User: The target is the SseB protein N-terminal domain-containing protein from Longimycelium tulufanense.

Target sequence: MAAAAFARSRRSRTVEQFRRRAVLVIVSTDQRPLIYTARRRRWVIAYSTARLVHGTHRVAAMTGAVLLRRIPPTVGIVLDPGWPHQTILHRGRKPRRAAQPAPVRWAA

Starting nanobody, numbered sequentially: DVQLVESGGGSVQAGGSLRLSCAASGKPISSYTMGWFRQAPGKEREGVAAGSSYTGSTYYADSVKGRFTVSLDNAENTVYLQMNSLKPEDTALYYCAAATDPRYVVIPAFLFDYWGQGTQVTVSS

This is the structural model for those sequences.
């Protein structure tokens, strides 16, 4: 099976698991998910546990399902950024970083 | 697009100091959050410090607070990392990076689109 086919299958299962999961989302002072621009796309940042949150960011707990309802469908999610299990989640098809390689995990 | 070139790395004894520079060209650094990252052999890249001359805000990893200072010079379009009280565990390849949103100082590397080639810092005991 090609690595691309495996990655898509894993992403689908990850999104479904994400909906049921409690996560910590970086939020603005009014408790709205903070939207970042990077790689020509918009993103929110979420963490699976408090231990993984870098620095002193303001976070709010919610389920993945709630988060997905609160952000436009074109906004992606970076789960656990900077950790080996970092996961990129998004619902819609856009020109992905087609001019750049797919995200690569650094250091196991 | 902004291009970043680090300099100032080198070898130093534990307890010593070094000052890294990151010369930016193409765009003003005031348009970005500027960050410093490091990667030691066999370890994952980690955020060290970040700053925005737009907001005046800075952020430091806990492991470097009180020892490292980031500063931004808009006139020279250059970012600095002053590293004091260096320890052997600070040995790493240090990278300068730029994130396109200057309003929020964050250090996850995913948010940084532009990267320099790195400058080596070696701290001997």
């Amino acid at each position: 099976m090609a690595a691309a086919a495996f990655a898509r299958s894993r992403r689908s299962r990850t999104v479904e698991q994400f909906r049921r999961r409690a996560v910590l989302v970086i939020v603005s002072t009014d408790q709205r998910p903070l939207i970042y621009t990077a790689r020509r796309r918009r993103w929110v940042i979420a963490y699976s546990t408090a231990r993984l949150v870098h620095g002193t960011h303001r976070v709010a707990a919610m389920t993945g399902a709630v988060l997905l309802r609160r952000i436009p469908p074109t906004v992606g999610i970076v789960l656990d950024p900077g950790w080996p299990h970092q996961t990129i989640l998004h619902r819609g098809r856009k020109p992905r970083r087609a001019a750049q390689p797919a995200p690569v995990r650094w250091a196991a | 697009d902004v291009q970043l070139v680090e300099s100032g790395g080198g070898s130093v004894q534990a307890g010593g100091s070094l000052r890294l520079s990151c010369a930016a060209s193409g765009k003003p650094i005031s348009s970005y959050t500027m960050g410093w990252f490091r990667q030691a052999p066999g370890k994952e890249r980690e955020g060290v410090a970040a700053g925005s001359s737009y907001t005046g805000s800075t952020y430091y990893a806990d492991s470097v607070k009180g020892r490292f200072t980031v500063s931004l010079d808009n006139a020279e379009n250059t970012v600095y990392l002053q590293m004091n009280s260096l320890k052997p565990e600070d040995t790493a390849l240090y990278y300068c990076a730029a994130a396109t949103d200057p309003r929020y100082v964050v250090i996850p590397a995913f948010l940084f689109d532009y990267w320099g080639q790195g400058t080596q810092v070696t701290v001997s005991s």

Reply: Every structure and outcome here comes from computational prediction, with nothing measured in an assay.

User: Is the variant with Y59→F, P108→I and D113→E predicted to be better, worse or tied?

Reply: Far better. In CDR2, F59 gives up tyrosine's hydrogen bond to the target's G55 backbone but lies against G55, T56 and H57. In CDR3, I108 keeps proline's contact with target P81 and adds I45, while the longer E113 retains target A38 and a hydrogen bond to R39's backbone, and now packs against R39 too. The pose shifts, and binder D101 gains a hydrogen bond to the target's T37 backbone. No single change can take the credit, and all three carry forward as the best design so far.

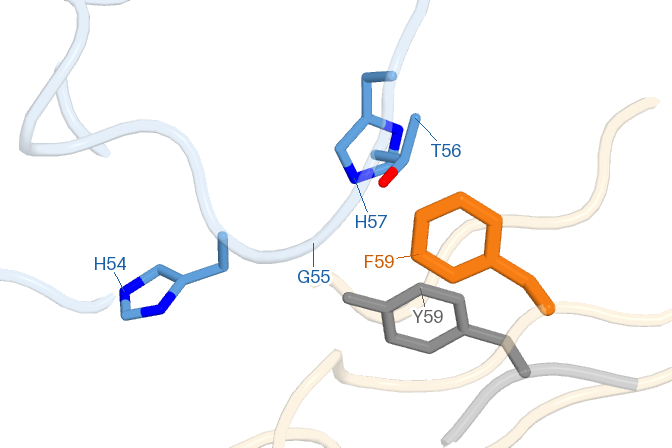
Y59→F near target G55, T56 and H57, with the old side chain gray, the new one orange and target residues blue. Only one of the repeated predictions is pictured each time, with dashes for its possible hydrogen bonds; the discussion ignores those that don't recur across predictions.

User: Does Y104→H leave predicted binding unchanged?

Reply: Yes, essentially. This CDR3 position rests against target L34 and Y36 with either side chain, so a smaller, more polar ring seems adequate. The best design so far keeps Y104.

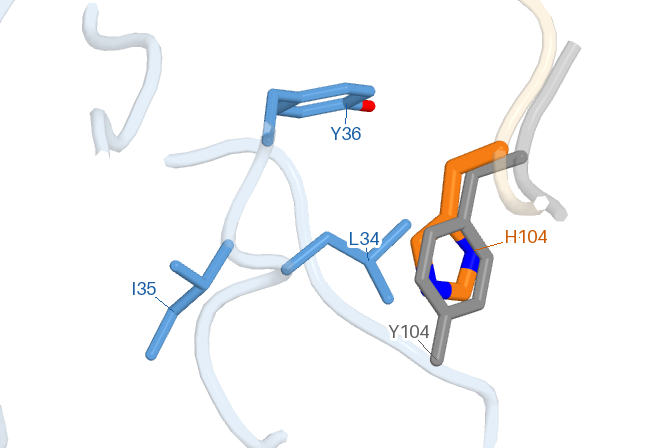
Y104→H beside target L34, I35 and Y36.

User: What happens to predicted binding with F110→Y?

Reply: It decreases. Both rings, in CDR3, contact target R39, W43, V78 and I88, and the backbone hydrogen bond to R39 survives, so the contacts don't explain the drop. Possibly the added hydroxyl is costly to bury among mostly nonpolar neighbors. F110 stays.

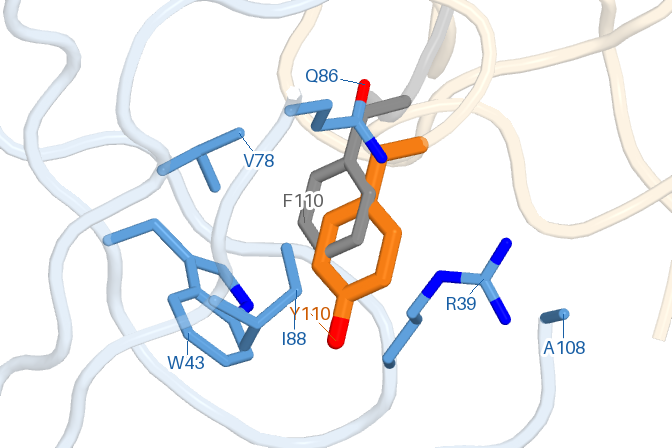
F110→Y among target R39, W43, V78 and I88.

User: Do Y104→H, V106→P and I108→P together make a better binder?

Reply: No, a worse one is predicted. H104 keeps its partners, but position 106 moves from target Y36 and H57 to H54 and G55, and position 108 trades P81 for I26 and H57 while retaining I45. In the shifted pose, binder F59 loses target G55 and H57 and binder D101 loses its hydrogen bond, although framework F37 and E46 reach the target's C-terminal tail. Since histidine alone is tolerated, the prolines may be distorting CDR3. None of these changes is kept.

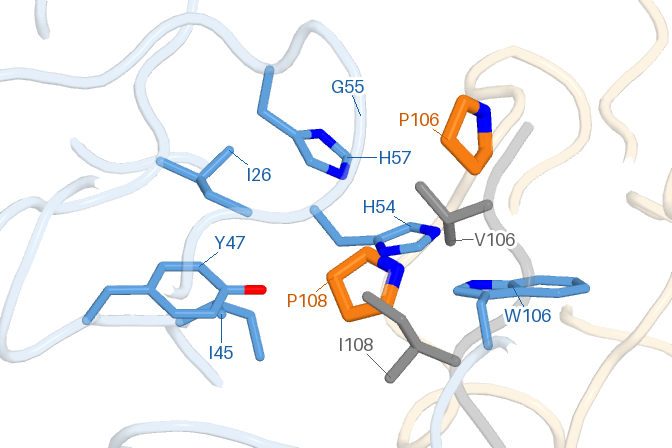
I108→P and V106→P near target I26, I45, H54 and H57, with the old binder laid onto the new pose.

User: Tell me if F110→M compromises binding.

Reply: Yes, severely, in the prediction. Methionine still reaches target W43 and V78 but loses I88 and R39, backbone hydrogen bond included. The pose shifts, separating binder D101 from target T37 and binder L111 from target I45. A flexible chain seems a poor substitute for the broad, rigid ring, which stays.

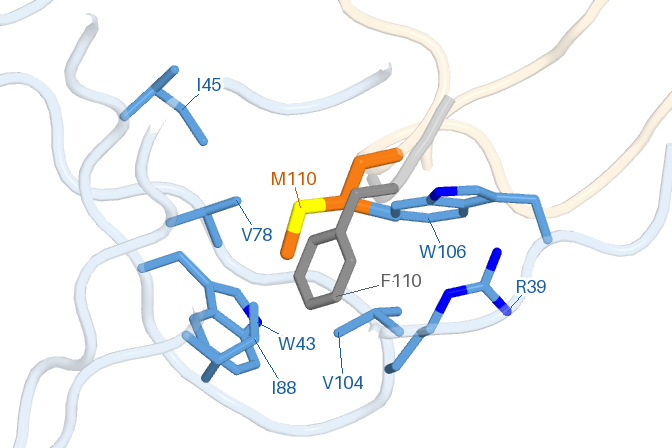
F110→M with target R39, W43, V78 and I88.

User: How would you tag F59→Y, Y104→H and I108→F together: better, worse or a tie?

Reply: Predicted worse. Y59 touches only target G55, losing T56 and H57, while H104 holds its usual contacts. F108 adds target I26 and H57 to I45 and P81, but binder V106 loses H57, L111 loses I45 and D101 loses its hydrogen bond. The large ring may displace its neighbors, though this variant cannot separate that from the change at 59. It is set aside.

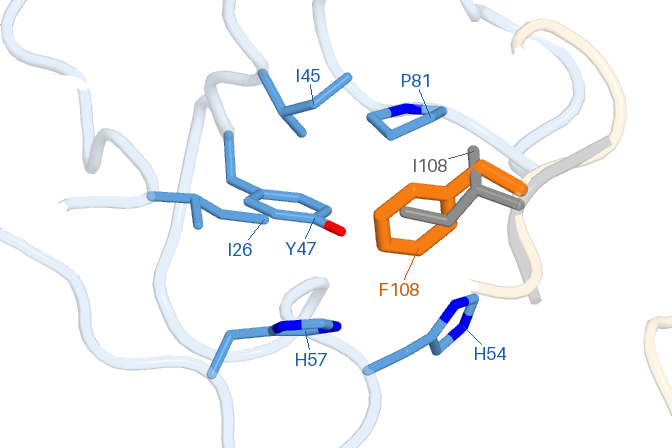
I108→F near target I26, I45, H57 and P81, with the old binder laid onto the new pose.

User: Is binding expected to stay the same with F110→L?

Reply: No, it goes down sharply. Leucine preserves the backbone hydrogen bond to target R39, stays against V78 and picks up the target's W106, but no longer packs against R39, W43 or I88. Hydrophobicity alone appears insufficient without the ring's size and shape, so F110 remains.

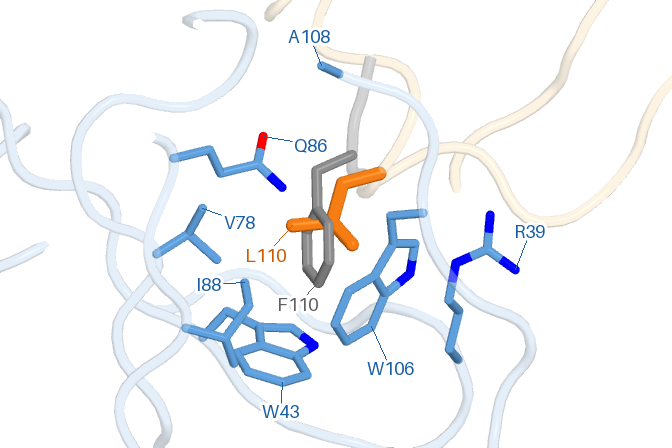
F110→L among target R39, W43, V78 and W106.

User: Suppose I introduce D101→S, Y104→F and E113→W. What happens to binding?

Reply: It is predicted to fall steeply, and no reliable bound arrangement emerges. The changes remove the carboxylates that hydrogen-bond to the target backbone at T37 and R39, along with the hydroxyl of binder Y104. Losing those bonds could loosen CDR3, but the cause cannot be isolated. The best design so far stands.

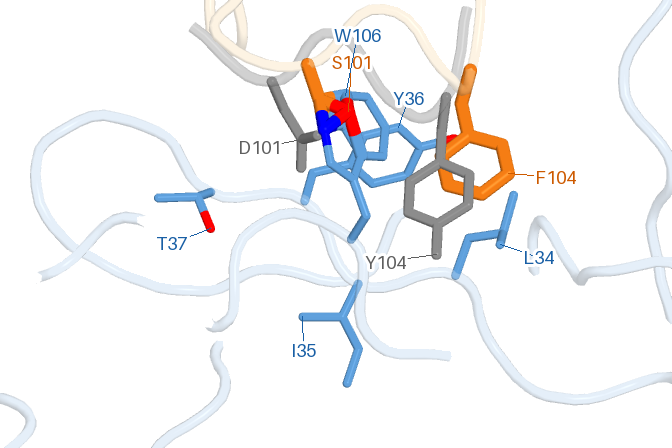
Y104→F and D101→S near target L34, Y36 and T37.

User: Does combining Y104→L, F110→Y and L111→F improve the binder?

Reply: No, it is predicted to be far worse, and it docks differently. L104 keeps target Y36 but swaps L34 for I45. Y110 loses target V78, while F111 leaves Y36 and I45 for W43 and V78, retaining A38. The adjacent rings may compete for one hydrophobic patch, and Y110 is already unfavorable alone. Nothing carries forward.

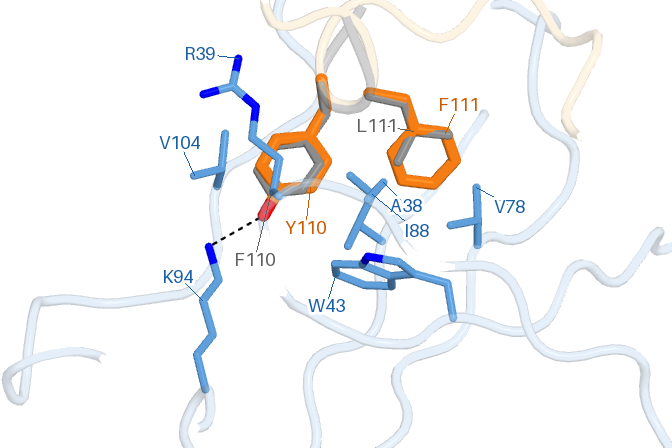
F110→Y and L111→F near target A38, R39, W43 and V78, with the old binder laid onto the new pose.

User: Would L111→R compromise binding?

Reply: Yes, badly, according to the prediction, which cannot place the binder with confidence. In CDR3, L111 nestles against target Y36, A38 and I45. Arginine would bring a long, charged side chain into that nonpolar site, a likely reason for the loss. Leucine stays.

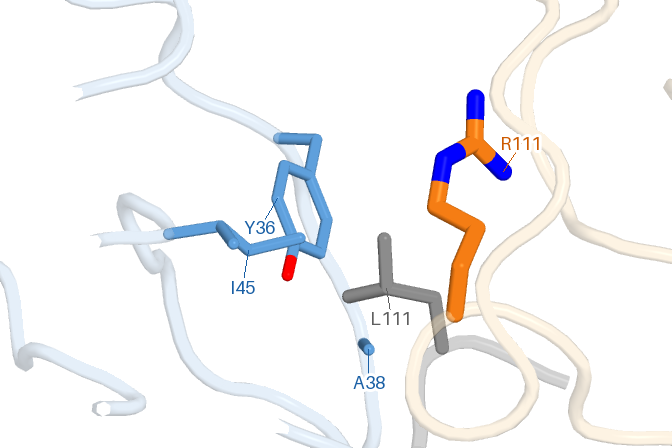
L111→R beside target Y36, A38 and I45.

User: Is I108→F on its own better, worse or a tie?

Reply: Worse, as predicted binding goes. The ring keeps target I45 and P81 and reaches H54, which binder F59 now also touches. However, binder V106 again loses target H57 and L111 loses I45. Extra bulk here seems to cost the neighbors more than it gains, so I108 stays.

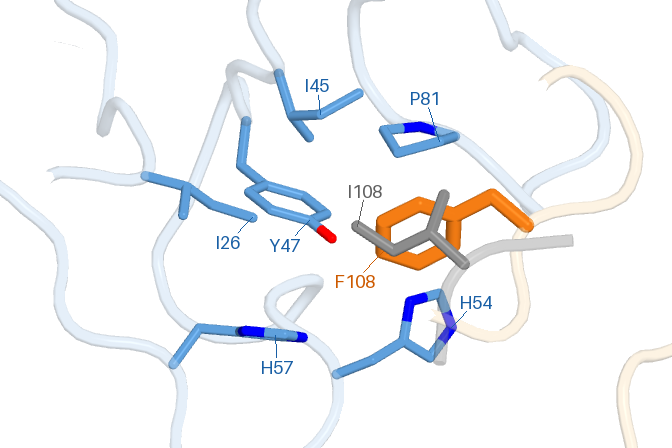
I108→F among target I45, H54, H57 and P81.

User: Do V106→S, F110→L and L111→F together leave binding unchanged?

Reply: No, predicted binding drops greatly, with no dependable complex to inspect. Serine offers less surface than valine to target Y36 and H57, and both side chains on the neighboring hydrophobic patch are reshaped. F110→L is very damaging alone, so this says little about the other changes. All are dropped.

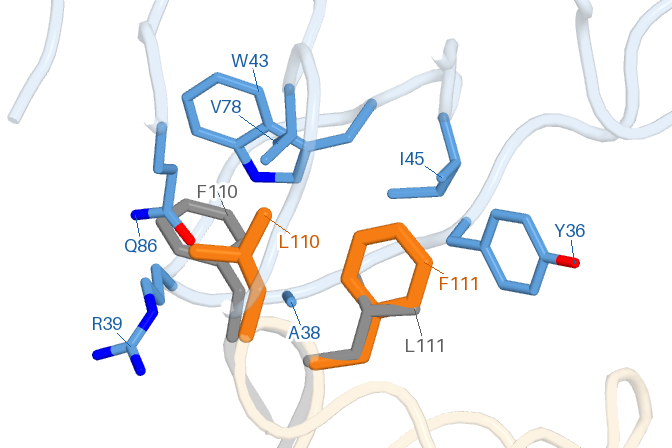
F110→L and L111→F near target Y36, W43, I45 and V78, with the variant laid onto the earlier design's pose.

User: What does I108→Y do to binding?

Reply: It greatly decreases predicted binding. Tyrosine contacts target I45, H54 and P81 and even hydrogen-bonds to Y47. Yet, as with phenylalanine, binder V106 loses target H57 and L111 loses I45, again suggesting crowding. The contacts don't show why tyrosine does more harm. Isoleucine is retained.

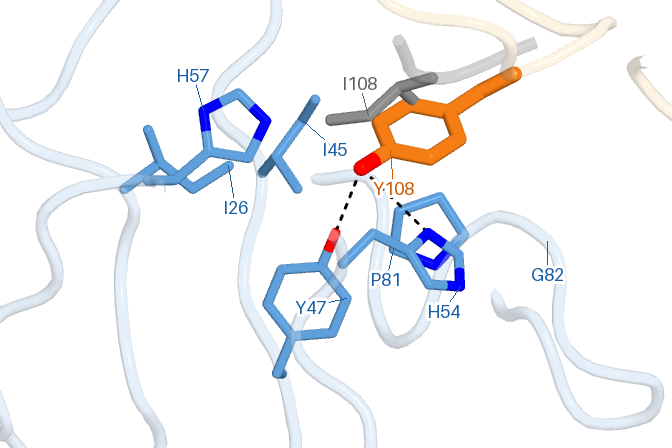
I108→Y among target I45, Y47, H54 and P81.

User: Is the binder any better with Y104→F, I108→P and E113→Q?

Reply: No, it is predicted to be far worse, and its placement is uncertain. Position 104 loses its hydroxyl, position 108 loses the isoleucine that spans target I45 and P81, and position 113 loses its charge beside target R39. Any of these could contribute, and none is adopted.

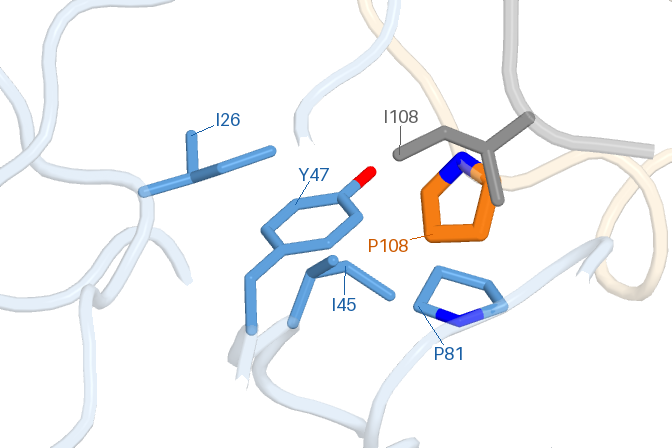
I108→P near target I26, I45, Y47 and P81, with the variant laid onto the earlier design's pose.

User: Tell me whether T100→V weakens binding.

Reply: It doesn't; it strengthens predicted binding. In CDR3, T100 hydrogen-bonds to the target's T37 backbone, whereas the similarly shaped valine packs against T37. Binder D101 also bonds to that backbone, so the hydroxyl may be dispensable and a methyl easier to bury. V100 joins the best design so far.

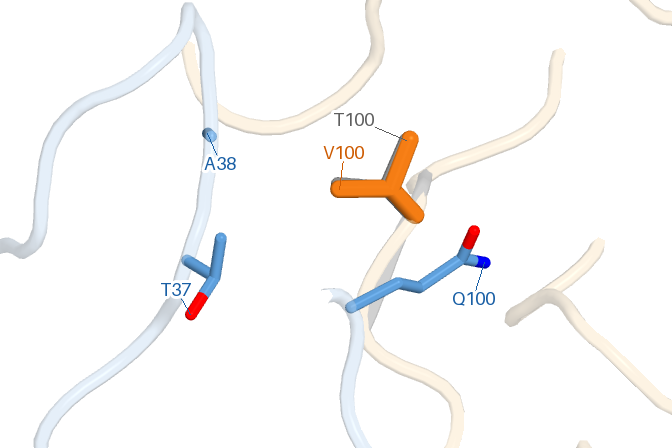
T100→V beside target T37 and A38, with the old binder laid onto the new pose.

User: With V100 in place, is V106→T better, worse or tied?

Reply: Predicted better. Valine rests against target Y36 and H57, and threonine exchanges that packing for a hydrogen bond to H57. Its hydroxyl plausibly suits the polar histidine while preserving valine's small, branched shape. T106 is carried forward too.

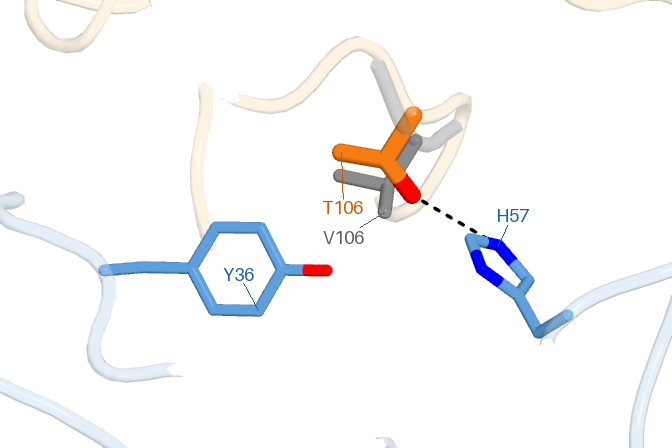
V106→T beside target Y36 and H57.

User: Does binding stay level if F59→S, F110→L and E113→Q are added?

Reply: No, it is predicted to plunge, leaving no trustworthy pose. The variant removes the ring against target G55 and H57, the ring against W43, V78 and I88, and the charge near R39. F110→L might suffice to explain this, given its earlier effect. The best design so far is unchanged.

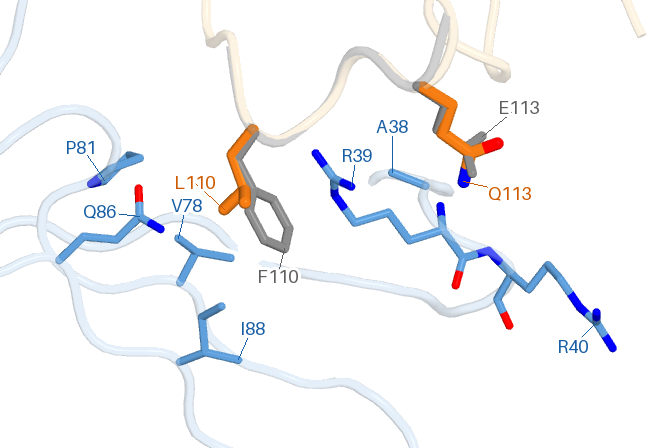
F110→L and E113→Q near target A38, R39, V78 and I88, with the variant laid onto the earlier design's pose.

User: If I introduce L111→K, what happens to binding?

Reply: Predicted binding decreases drastically, and no convincing complex forms. Lysine is slimmer than arginine yet fares similarly, suggesting that the site formed by target Y36, A38 and I45 rejects positive charge. L111 remains.

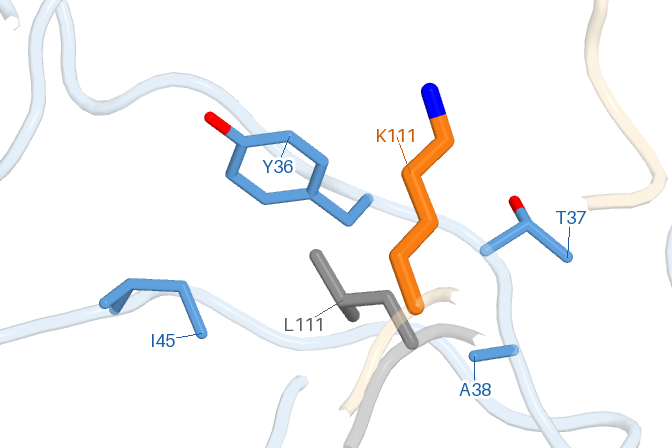
L111→K beside target Y36, A38 and I45.

User: Does E113→I make this a better binder?

Reply: No, the prediction is far worse. Glutamate lies against target A38 and R39 and hydrogen-bonds to R39's backbone. Isoleucine has no polar group to offer and makes no consistent target contact. The pose shifts and binder D101 loses its bond to target T37, so E113 may help hold the loop in register. It stays.

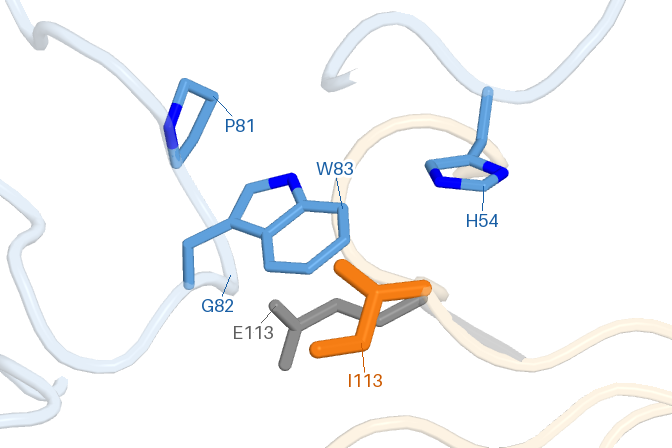
E113→I with target H54, P81, G82 and W83, with the old binder laid onto the new pose.

User: Which design is best overall, and what does this target want?

Reply: The best design carries Y59→F, T100→V, V106→T, P108→I and D113→E. It has a confidently modelled interface and is predicted to bind far better than the start.

Final sequence: DVQLVESGGGSVQAGGSLRLSCAASGKPISSYTMGWFRQAPGKEREGVAAGSSYTGSTFYADSVKGRFTVSLDNAENTVYLQMNSLKPEDTALYYCAAAVDPRYVTIIAFLFEYWGQGTQVTVSS

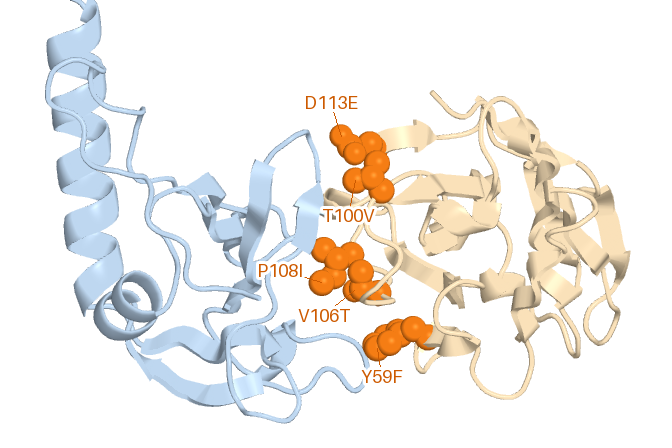
The whole final complex, with the target pale blue, the binder pale orange and side chains that differ from the start as orange spheres.

The predictions favor a CDR3 that fits nonpolar side chains closely onto the target's strands. Position 110 prefers phenylalanine against target R39, W43, V78 and I88. Position 111 favors leucine against Y36, A38 and I45, and position 108 favors isoleucine over aromatic rings against I45 and P81.

Around this core, binder D101, R103, F110 and E113 hydrogen-bond to the target at T37, I35 and R39. The predictions favor a hydrogen-bonding side chain such as glutamate at 113, valine at 100 against target T37, and threonine at 106 beside target H57. Position 104 accepts tyrosine or histidine against L34 and Y36. In CDR2, F59 covers target G55 and H57, though its benefit is never isolated.

The predictions argue against tyrosine, leucine or methionine at 110, positive charge at 111, aromatic bulk at 108 and isoleucine at 113. They also give little reason to pursue a new contact when it displaces those of neighboring residues.